Scientist: The target is the YjcQ protein: MRVGYSILKEIHNNEFTPEAKDYGLEDHEFIRMVKLLEKKGYLENILIVGDFFSLKQTKLTIKGIHFLAEHSDLDIHYPTSRSERIAWIQEDKRMYSNGAE

The starting antibody Fv, with each chain numbered sequentially, is: VH: DVQLQESGPSLVKPSQTLSLTCSVTGDSITNNAWSWIRKFPGNRLEYMGFVFDEENIRYNPSLKSRISITRDTSKNQYYLDLNSVTTEDTATYYCANANFQYWGQGTLVTVSA VL: DIVLTQSPATLSVTPGNSVSLSCRASQSVHFLLHWYQQKSHESPRLLIKYSDNRESGIPSRFSGSGSGTDFTLSINSVETEDFGMYFCQQNFSSNLTFGGGTKLEIK

Folding the sequences together gives this model.
Amino acid sequence: MRVGYSILKEIHNNEFTPEAKDYGLEDHEFIRMVKLLEKKGYLENILIVGDFFSLKQTKLTIKGIHFLAEHSDLDIHYPTSRSERIAWIQEDKRMYSNGAE
Amino acid sequence: DVQLQESGPSLVKPSQTLSLTCSVTGDSITNNAWSWIRKFPGNRLEYMGFVFDEENIRYNPSLKSRISITRDTSKNQYYLDLNSVTTEDTATYYCANANFQYWGQGTLVTVSA
Amino acid sequence: DIVLTQSPATLSVTPGNSVSLSCRASQSVHFLLHWYQQKSHESPRLLIKYSDNRESGIPSRFSGSGSGTDFTLSINSVETEDFGMYFCQQNFSSNLTFGGGTKLEIK
Repeated sequence: MRVGYSILKEIHNNEFTPEAKDYGLEDHEFIRMVKLLEKKGYLENILIVGDFFSLKQTKLTIKGIHFLAEHSDLDIHYPTSRSERIAWIQEDKRMYSNGAE
Repeated sequence: DVQLQESGPSLVKPSQTLSLTCSVTGDSITNNAWSWIRKFPGNRLEYMGFVFDEENIRYNPSLKSRISITRDTSKNQYYLDLNSVTTEDTATYYCANANFQYWGQGTLVTVSA
Repeated sequence: DIVLTQSPATLSVTPGNSVSLSCRASQSVHFLLHWYQQKSHESPRLLIKYSDNRESGIPSRFSGSGSGTDFTLSINSVETEDFGMYFCQQNFSSNLTFGGGTKLEIK
């Protein structure tokens, strides 16, 4: 939940492009998260071409904007710094497992 | 609907530059990344490279010394230049967007003396 | 480069039967593997993206599976319009590569 939320929020804010390292992920794990957001209908105009990855022209769909609004409680403690995102994500262990963790 | 159309010569002599144009209709080329692919005799497909914008262009390493891919946003076109061709460059050339969802119909280019 | 090996090279099938086409990568491409159909005198057509995501407008008889190095395109109840070439393509490495193709033909 939190990784997906942060990716959508940062794309929407358009201050900088989120990267795998912002979340402690390998590139293929990050691409999988972006694909999941695309599959859920939250994003459009995603570019993945080999080792080139760009979210520059990626935008939230109307459904993606509604998702941010539905989960706006996550904004309360949302980090202002890129370096704090891993810690913020680790507060919600559901983001790292298919089950209990 | 997005449509792509290749244009250019069907015959090029060895050592010359092969130059192709892809015309895009139905959307602005600034809304995607655009690639060139070629199909050799025998059905082997080869990715040649893509252009996203003037700072983000990528080439197949095997072609990097001879290839140039550029775009002209005012004409909604992008281009392939392949220098110093040999008979090994004989192929059907396709333009496509970078995720290969939209393809042109292809143009056969023969390299022979 | 990542080599994609497709098998069989040719697959003969009677319409109505089901088939599976194989694509094996020389190293892991995770889920960044796509499938294309190319009929005679036509351009390639994207069928399946990211191993298992059917492209919009593609019939449900087409499905994809696999991850890592071994991938399968399945066609349930083959129809006459399905005959042609099928290619896999990886979008994992800096140099995108295609498989050699499988020709699906009428038995």

Colleague: All structures and binding outcomes here are computer predictions, not measurements.

Scientist: How does heavy F52Y + light H30Y alter the interaction with the target?

Colleague: The predicted interaction is enhanced. In CDR-H2, Y52 keeps the old ring's packing against target L47 and F52 and adds a hydrogen bond to target S54. In CDR-L1, Y30 rests on target R32, where histidine had no steady partner. Either tyrosine could be responsible, and this mutant becomes the current lead.

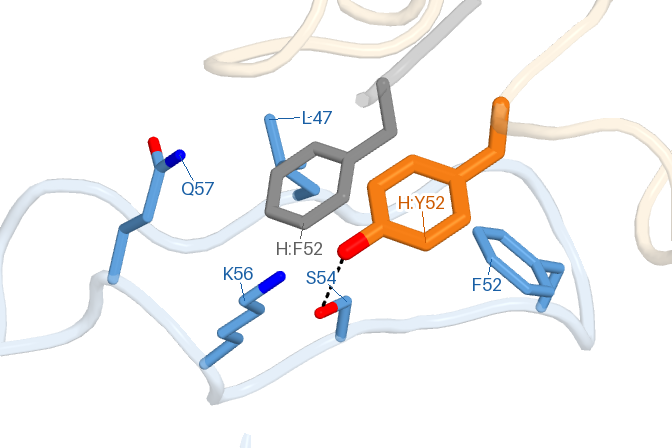
Heavy F52Y beside target L47, F52 and S54, with the old side chain gray, the new one orange and target residues blue. The close-ups each come from a single predicted structure, whose polar contacts are dashed; some don't hold up in repeat predictions, and the text doesn't count them.

Scientist: How does heavy N99W + light L32W look for binding?

Colleague: Poor; predicted binding deteriorates. Heavy N99 in CDR-H3 only grazes target I46 and I48, while tryptophan hydrogen-bonds to the I46 backbone. Light W32 keeps leucine's contact with target K35 and adds R32, and salt bridges appear elsewhere. These gains don't explain the loss, and neither edit is kept.

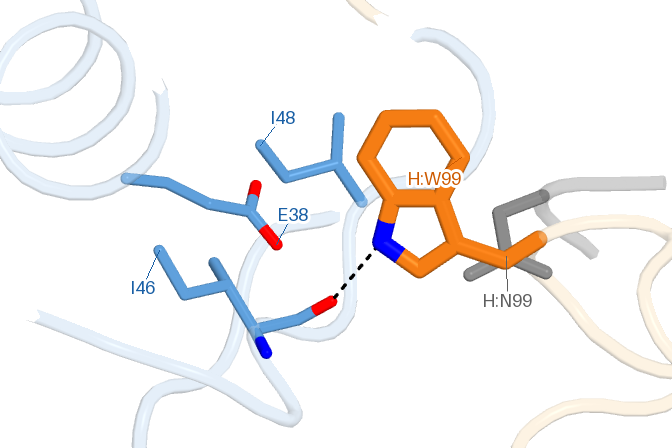
Heavy N99W with target E38, I46 and I48.

Scientist: Does heavy T30A + light N53D sacrifice binding strength?

Colleague: No, predicted strength improves. Heavy position 30 gives up a backbone hydrogen bond to target Q57, and light position 53 in CDR-L2 lets go of target K39. Other contacts rearrange: light Y30 moves from target R32 to H28, light F31 trades target L36 and K39 for I31, and light Y50 reaches target I48. The light chain may sit better, though the edited residues show no direct gain. This mutant is now the current lead.

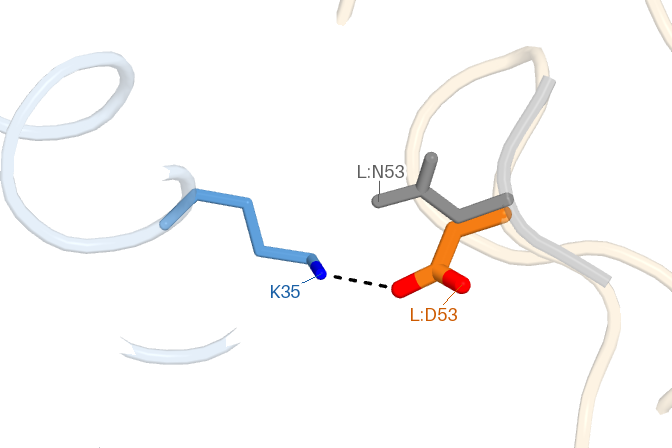
Light N53D near target K35, with the old binder overlaid on the new pose.

Scientist: Would ordering heavy N99H + light L96D give me a better binder than I have now?

Colleague: No, a far worse one is predicted, with no reliable placement on the target. In the current lead, heavy N99 just brushes target I46, while light L96 in CDR-L3 lies against target V49 and G50. Putting a charge against that nonpolar patch is a plausible cause, but the histidine may contribute.

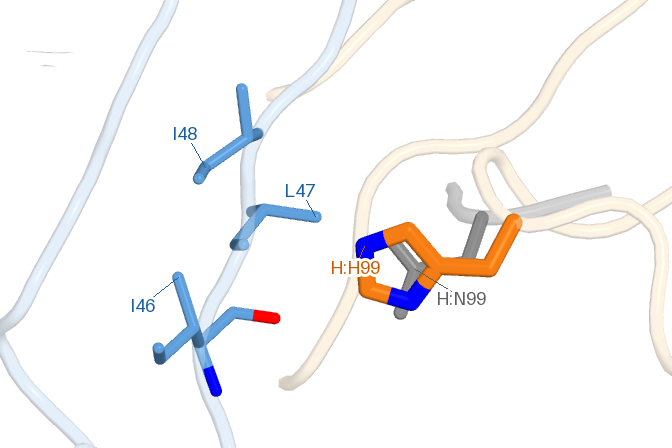
Heavy N99H with target I46, L47 and I48.

Scientist: What does heavy N31H + light N91D do to the interaction?

Colleague: It is predicted to diminish. Heavy H31 in CDR-H1 touches target Q57 as asparagine does. Light N91 hydrogen-bonds to the backbone of target I48 and G50 and sits against V49, whereas D91 forms a salt bridge with target K35 instead. Light Y50 also loses target I48, and light L96 loses target G50. Aspartate lacks the amide's hydrogen-bond donor, which may matter more than the new charge pair.

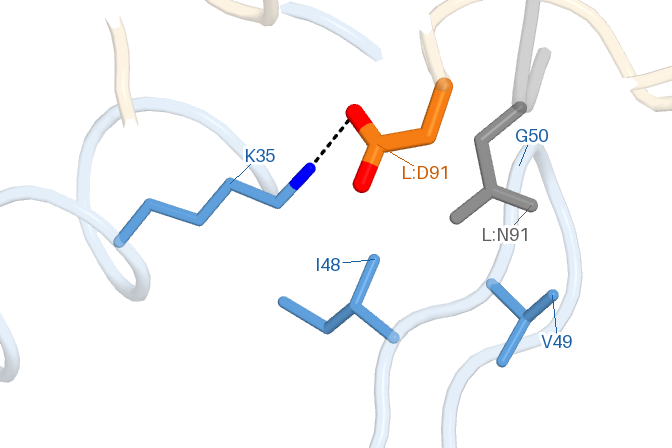
Light N91D with target K35, I48, V49 and G50.

Scientist: What is the outlook for heavy F50I + light L96I?

Colleague: Very poor; computed binding deteriorates sharply, and no dependable pose emerges. Heavy F50 in CDR-H2 normally covers target V49 and F52, and light L96 meets target V49 and G50. Both edits reshape the surface around that valine, so this mutant alone can't separate them.

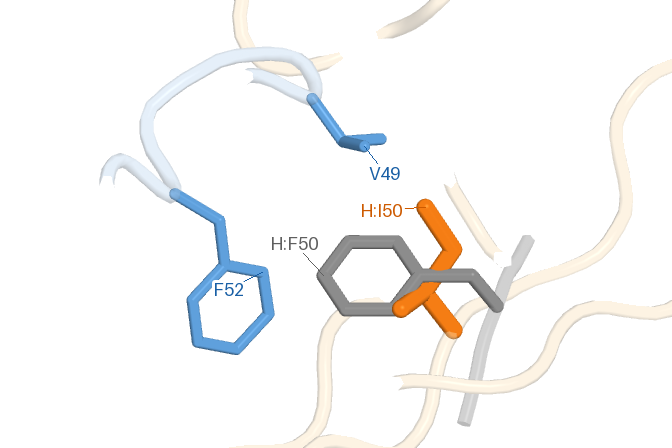
Heavy F50I with target V49 and F52.

Scientist: Does light R54L + light L96I cost any strength?

Colleague: No, predicted strength is about the same, and the current lead stays. Light position 54 has no lasting target contact either way, and light I96 keeps target V49 and G50, although heavy N31 slips off target Q57. Since isoleucine is tolerated here, the previous loss probably comes from removing the heavy F50 ring, alone or in that combination.

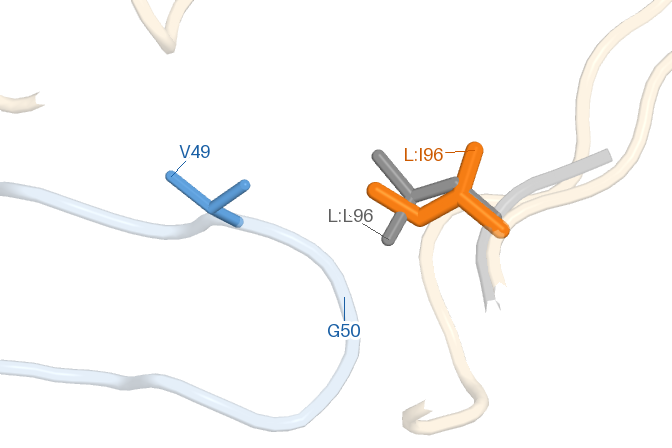
Light L96I with target V49 and G50.

Scientist: Would light S51A + light S94K be a better binder to order?

Colleague: No, an equivalent one is expected. Light position 51 doesn't engage the target as serine or alanine. In CDR-L3, K94 leans on target D51, which serine only skims, but the opposite charges form no modelled salt bridge. Neither edit is carried forward.

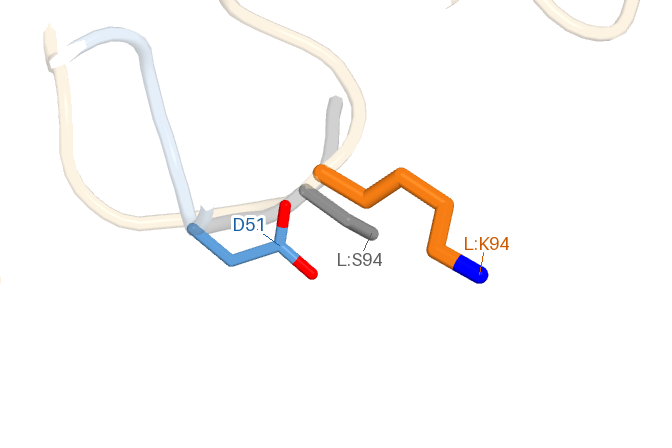
Light S94K with target D51.

Scientist: Tell me how heavy A98P + light S93T changes the interaction.

Colleague: It leaves the predicted interaction essentially unaltered. Heavy position 98 stays at the fringe of target L47, I48 and V49, and light position 93 at the fringe of target G50 and D51. Heavy F100 picks up target V49 without evident benefit, so the current lead stands.

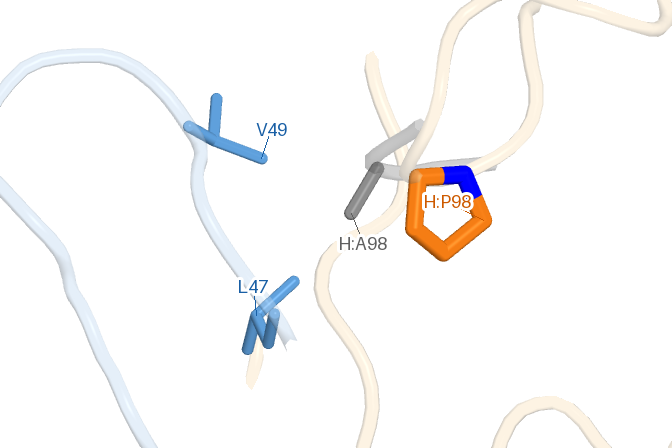
Heavy A98P with target L47 and V49.

Scientist: How does binding look with light D53W + light N91F?

Colleague: Much worse, by prediction. Light W53 reaches target K35, E38 and K39, where aspartate holds nothing steadily. Light F91 lies against target I48 but cannot make asparagine's hydrogen bonds to the I48 and G50 backbone. I infer that added packing doesn't replace those bonds, though the tryptophan could carry its own cost.

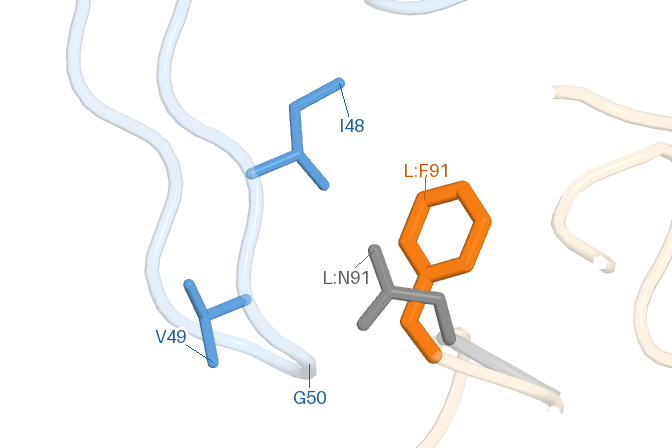
Light N91F with target I48, V49 and G50.

Scientist: Is strength sacrificed with heavy A98G + light L32F?

Colleague: No, modelled strength improves. Light L32 hardly reaches target I31, but phenylalanine settles against H28 and I31 on the target's helix and I48 on its strand. Light F92 also gains a backbone-to-backbone hydrogen bond with target D51. Heavy position 98 remains marginal. A ring bridging helix and strand is the likelier explanation, although glycine may help CDR-H3 adjust. Both edits join the current lead.

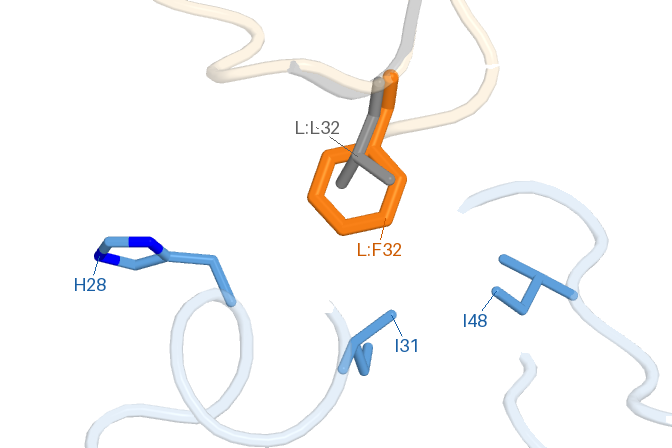
Light L32F with target H28, I31 and I48.

Scientist: If I order heavy N56V + light Y30S, do I get a better binder?

Colleague: No, the prediction is a worse binder. Heavy V56 in CDR-H2 keeps asparagine's contact with target F52, but light S30 loses tyrosine's hold on target H28. Light F32 also loses that histidine, light F31 leaves target I31, and light F92 loses its bond to target D51. A new salt bridge from light D52 to target K39 apparently can't compensate. The tyrosine may help position its neighbours.

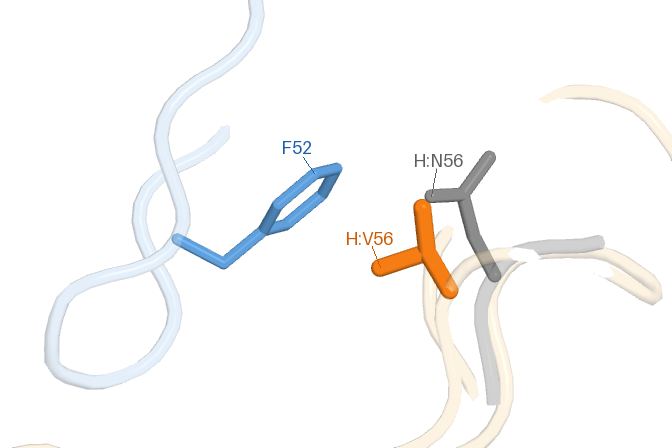
Heavy N56V with target F52.

Scientist: How is the interaction affected by heavy N31S + light F92Y?

Colleague: It is computed to be much the same. Heavy S31 still touches target Q57, though without asparagine's hydrogen bond. Light Y92 retains the backbone bond to target D51, and light S93 adds one. The changes may be minor or may cancel, and the current lead is unchanged.

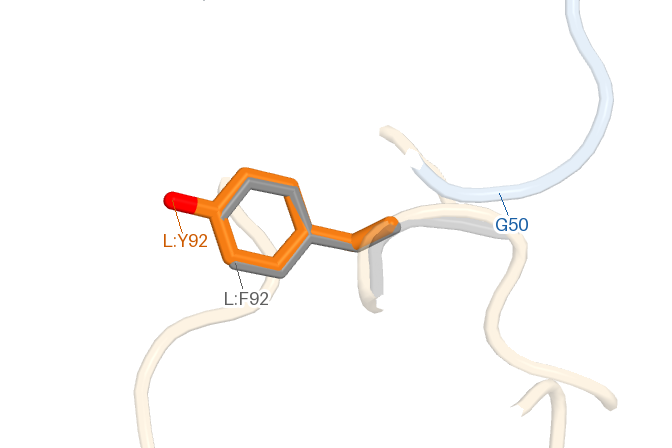
Light F92Y near target G50.

Scientist: How does light F32M + light F92Y look?

Colleague: Unremarkable, with predicted binding about level. Light M32 keeps target I31 and I48 but loses H28, light Y92 preserves the bond to target D51, and heavy N99 gains one to the backbone of target I46. A flexible hydrophobic side chain seems able to stand in for the ring at light 32. Neither edit is adopted.

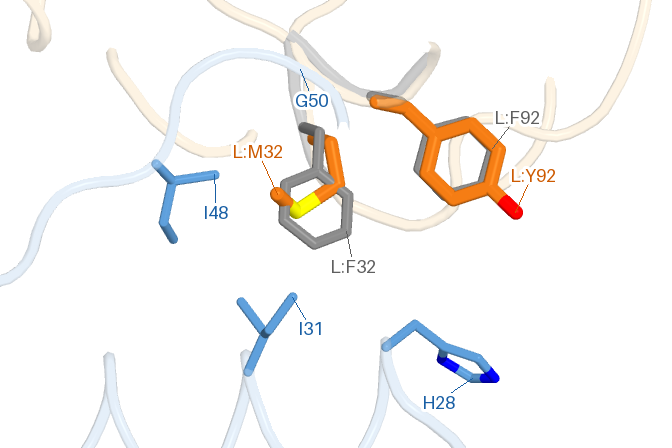
Light F32M and light F92Y with target H28, I31, I48 and G50.

Scientist: Does heavy G98V + light N91W give up binding strength?

Colleague: Yes, a great deal in the prediction, which offers no trustworthy pose. Tryptophan removes the light N91 amide that bonds to target I48 and G50, while heavy V98 adds bulk where glycine skirts target L47, I48 and V49. Either could crowd the strand, but the loss agrees with the other light N91 replacements.

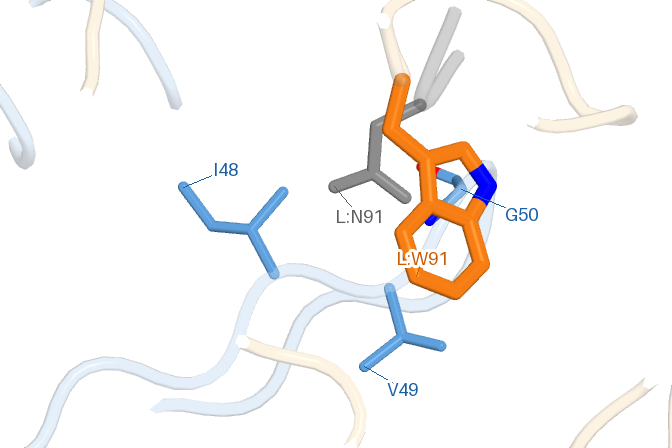
Light N91W with target I48, V49 and G50.

Scientist: Would heavy Y52W + light Y50R give me a better binder than the current lead?

Colleague: No, it is expected to be far worse. Heavy W52 keeps target L47 and F52 and extends to S54 and K56. In CDR-L2, R50 swaps tyrosine's packing on target K35 and I48 for a salt bridge to target E38. Light D52 pairs with target K39, but light F32 loses target H28 and light F92 its bond to target D51. Disturbed light-chain packing may outweigh the gains, though neither edit is isolated.

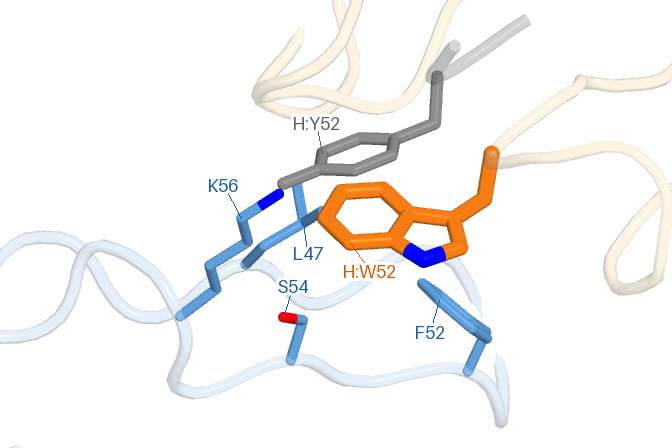
Heavy Y52W with target L47, F52, S54 and K56.

Scientist: How does heavy N31H + light F92E alter the interaction?

Colleague: The modelled interaction is greatly diminished. Heavy H31 touches target Q57 without the hydrogen bond. Light E92 forms a salt bridge with target R32 and loses the backbone bond to target D51. Although that aspartate finds other partners, light F31, F32 and L96 lose target I31, I48 and G50, respectively. Glutamate may pull the light chain out of position, but both mutants containing heavy H31 fare worse, so it may share the blame.

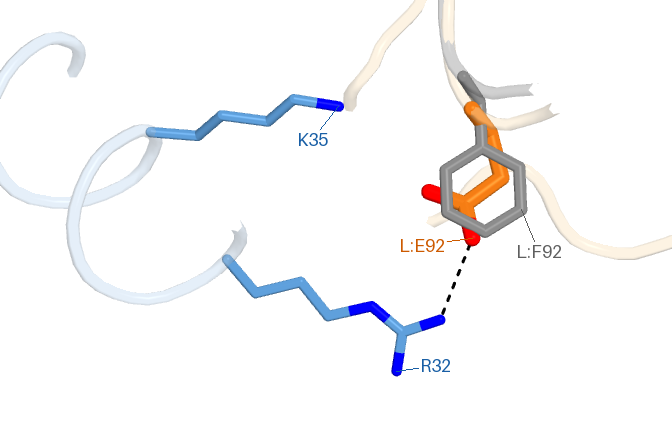
Light F92E with target R32 and K35, with the old binder overlaid on the new pose.

Scientist: Which design comes out best overall?

Colleague: The one carrying heavy T30A + F52Y + A98G and light H30Y + L32F + N53D. It has a confidently modelled interface and is predicted to bind far better than the start. Its sequence is: VH: DVQLQESGPSLVKPSQTLSLTCSVTGDSIANNAWSWIRKFPGNRLEYMGFVYDEENIRYNPSLKSRISITRDTSKNQYYLDLNSVTTEDTATYYCANGNFQYWGQGTLVTVSA VL: DIVLTQSPATLSVTPGNSVSLSCRASQSVYFFLHWYQQKSHESPRLLIKYSDDRESGIPSRFSGSGSGTDFTLSINSVETEDFGMYFCQQNFSSNLTFGGGTKLEIK

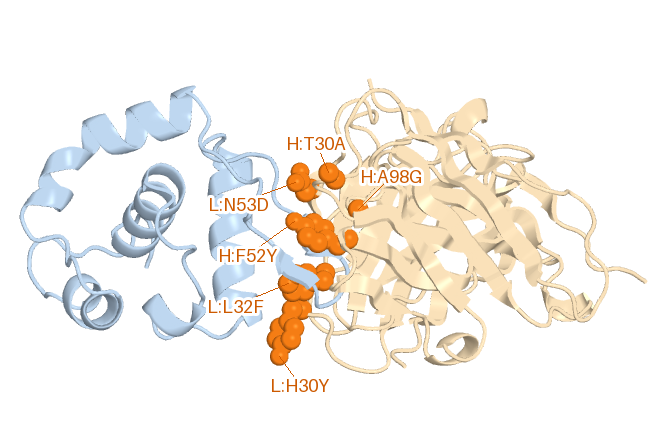
The whole final complex, with the target pale blue, the binder pale orange and side chains that differ from the start as orange spheres.

Scientist: So what does this target want from a binder?

Colleague: The predictions favor hydrophobic cover for target L47, V49 and F52, supplied by rings at heavy 50 and 52 and leucine or isoleucine at light 96. Beside that, they favor hydrogen bonds to the target's backbone: asparagine at light 91 for target I48 and G50, and phenylalanine or tyrosine at light 92, whose backbone meets target D51. Along the target's helix and across to I48, they favor aromatics at light 30, 31 and 50, with phenylalanine or methionine at light 32.

The edits come in pairs, so individual preferences are inferred. Still, the predictions argue against replacing light N91, removing the ring at heavy 50 or light 30, or putting charge at light 50, 92 or 96. New salt bridges repeatedly accompany weaker predicted binding when existing packing and backbone hydrogen bonds are lost.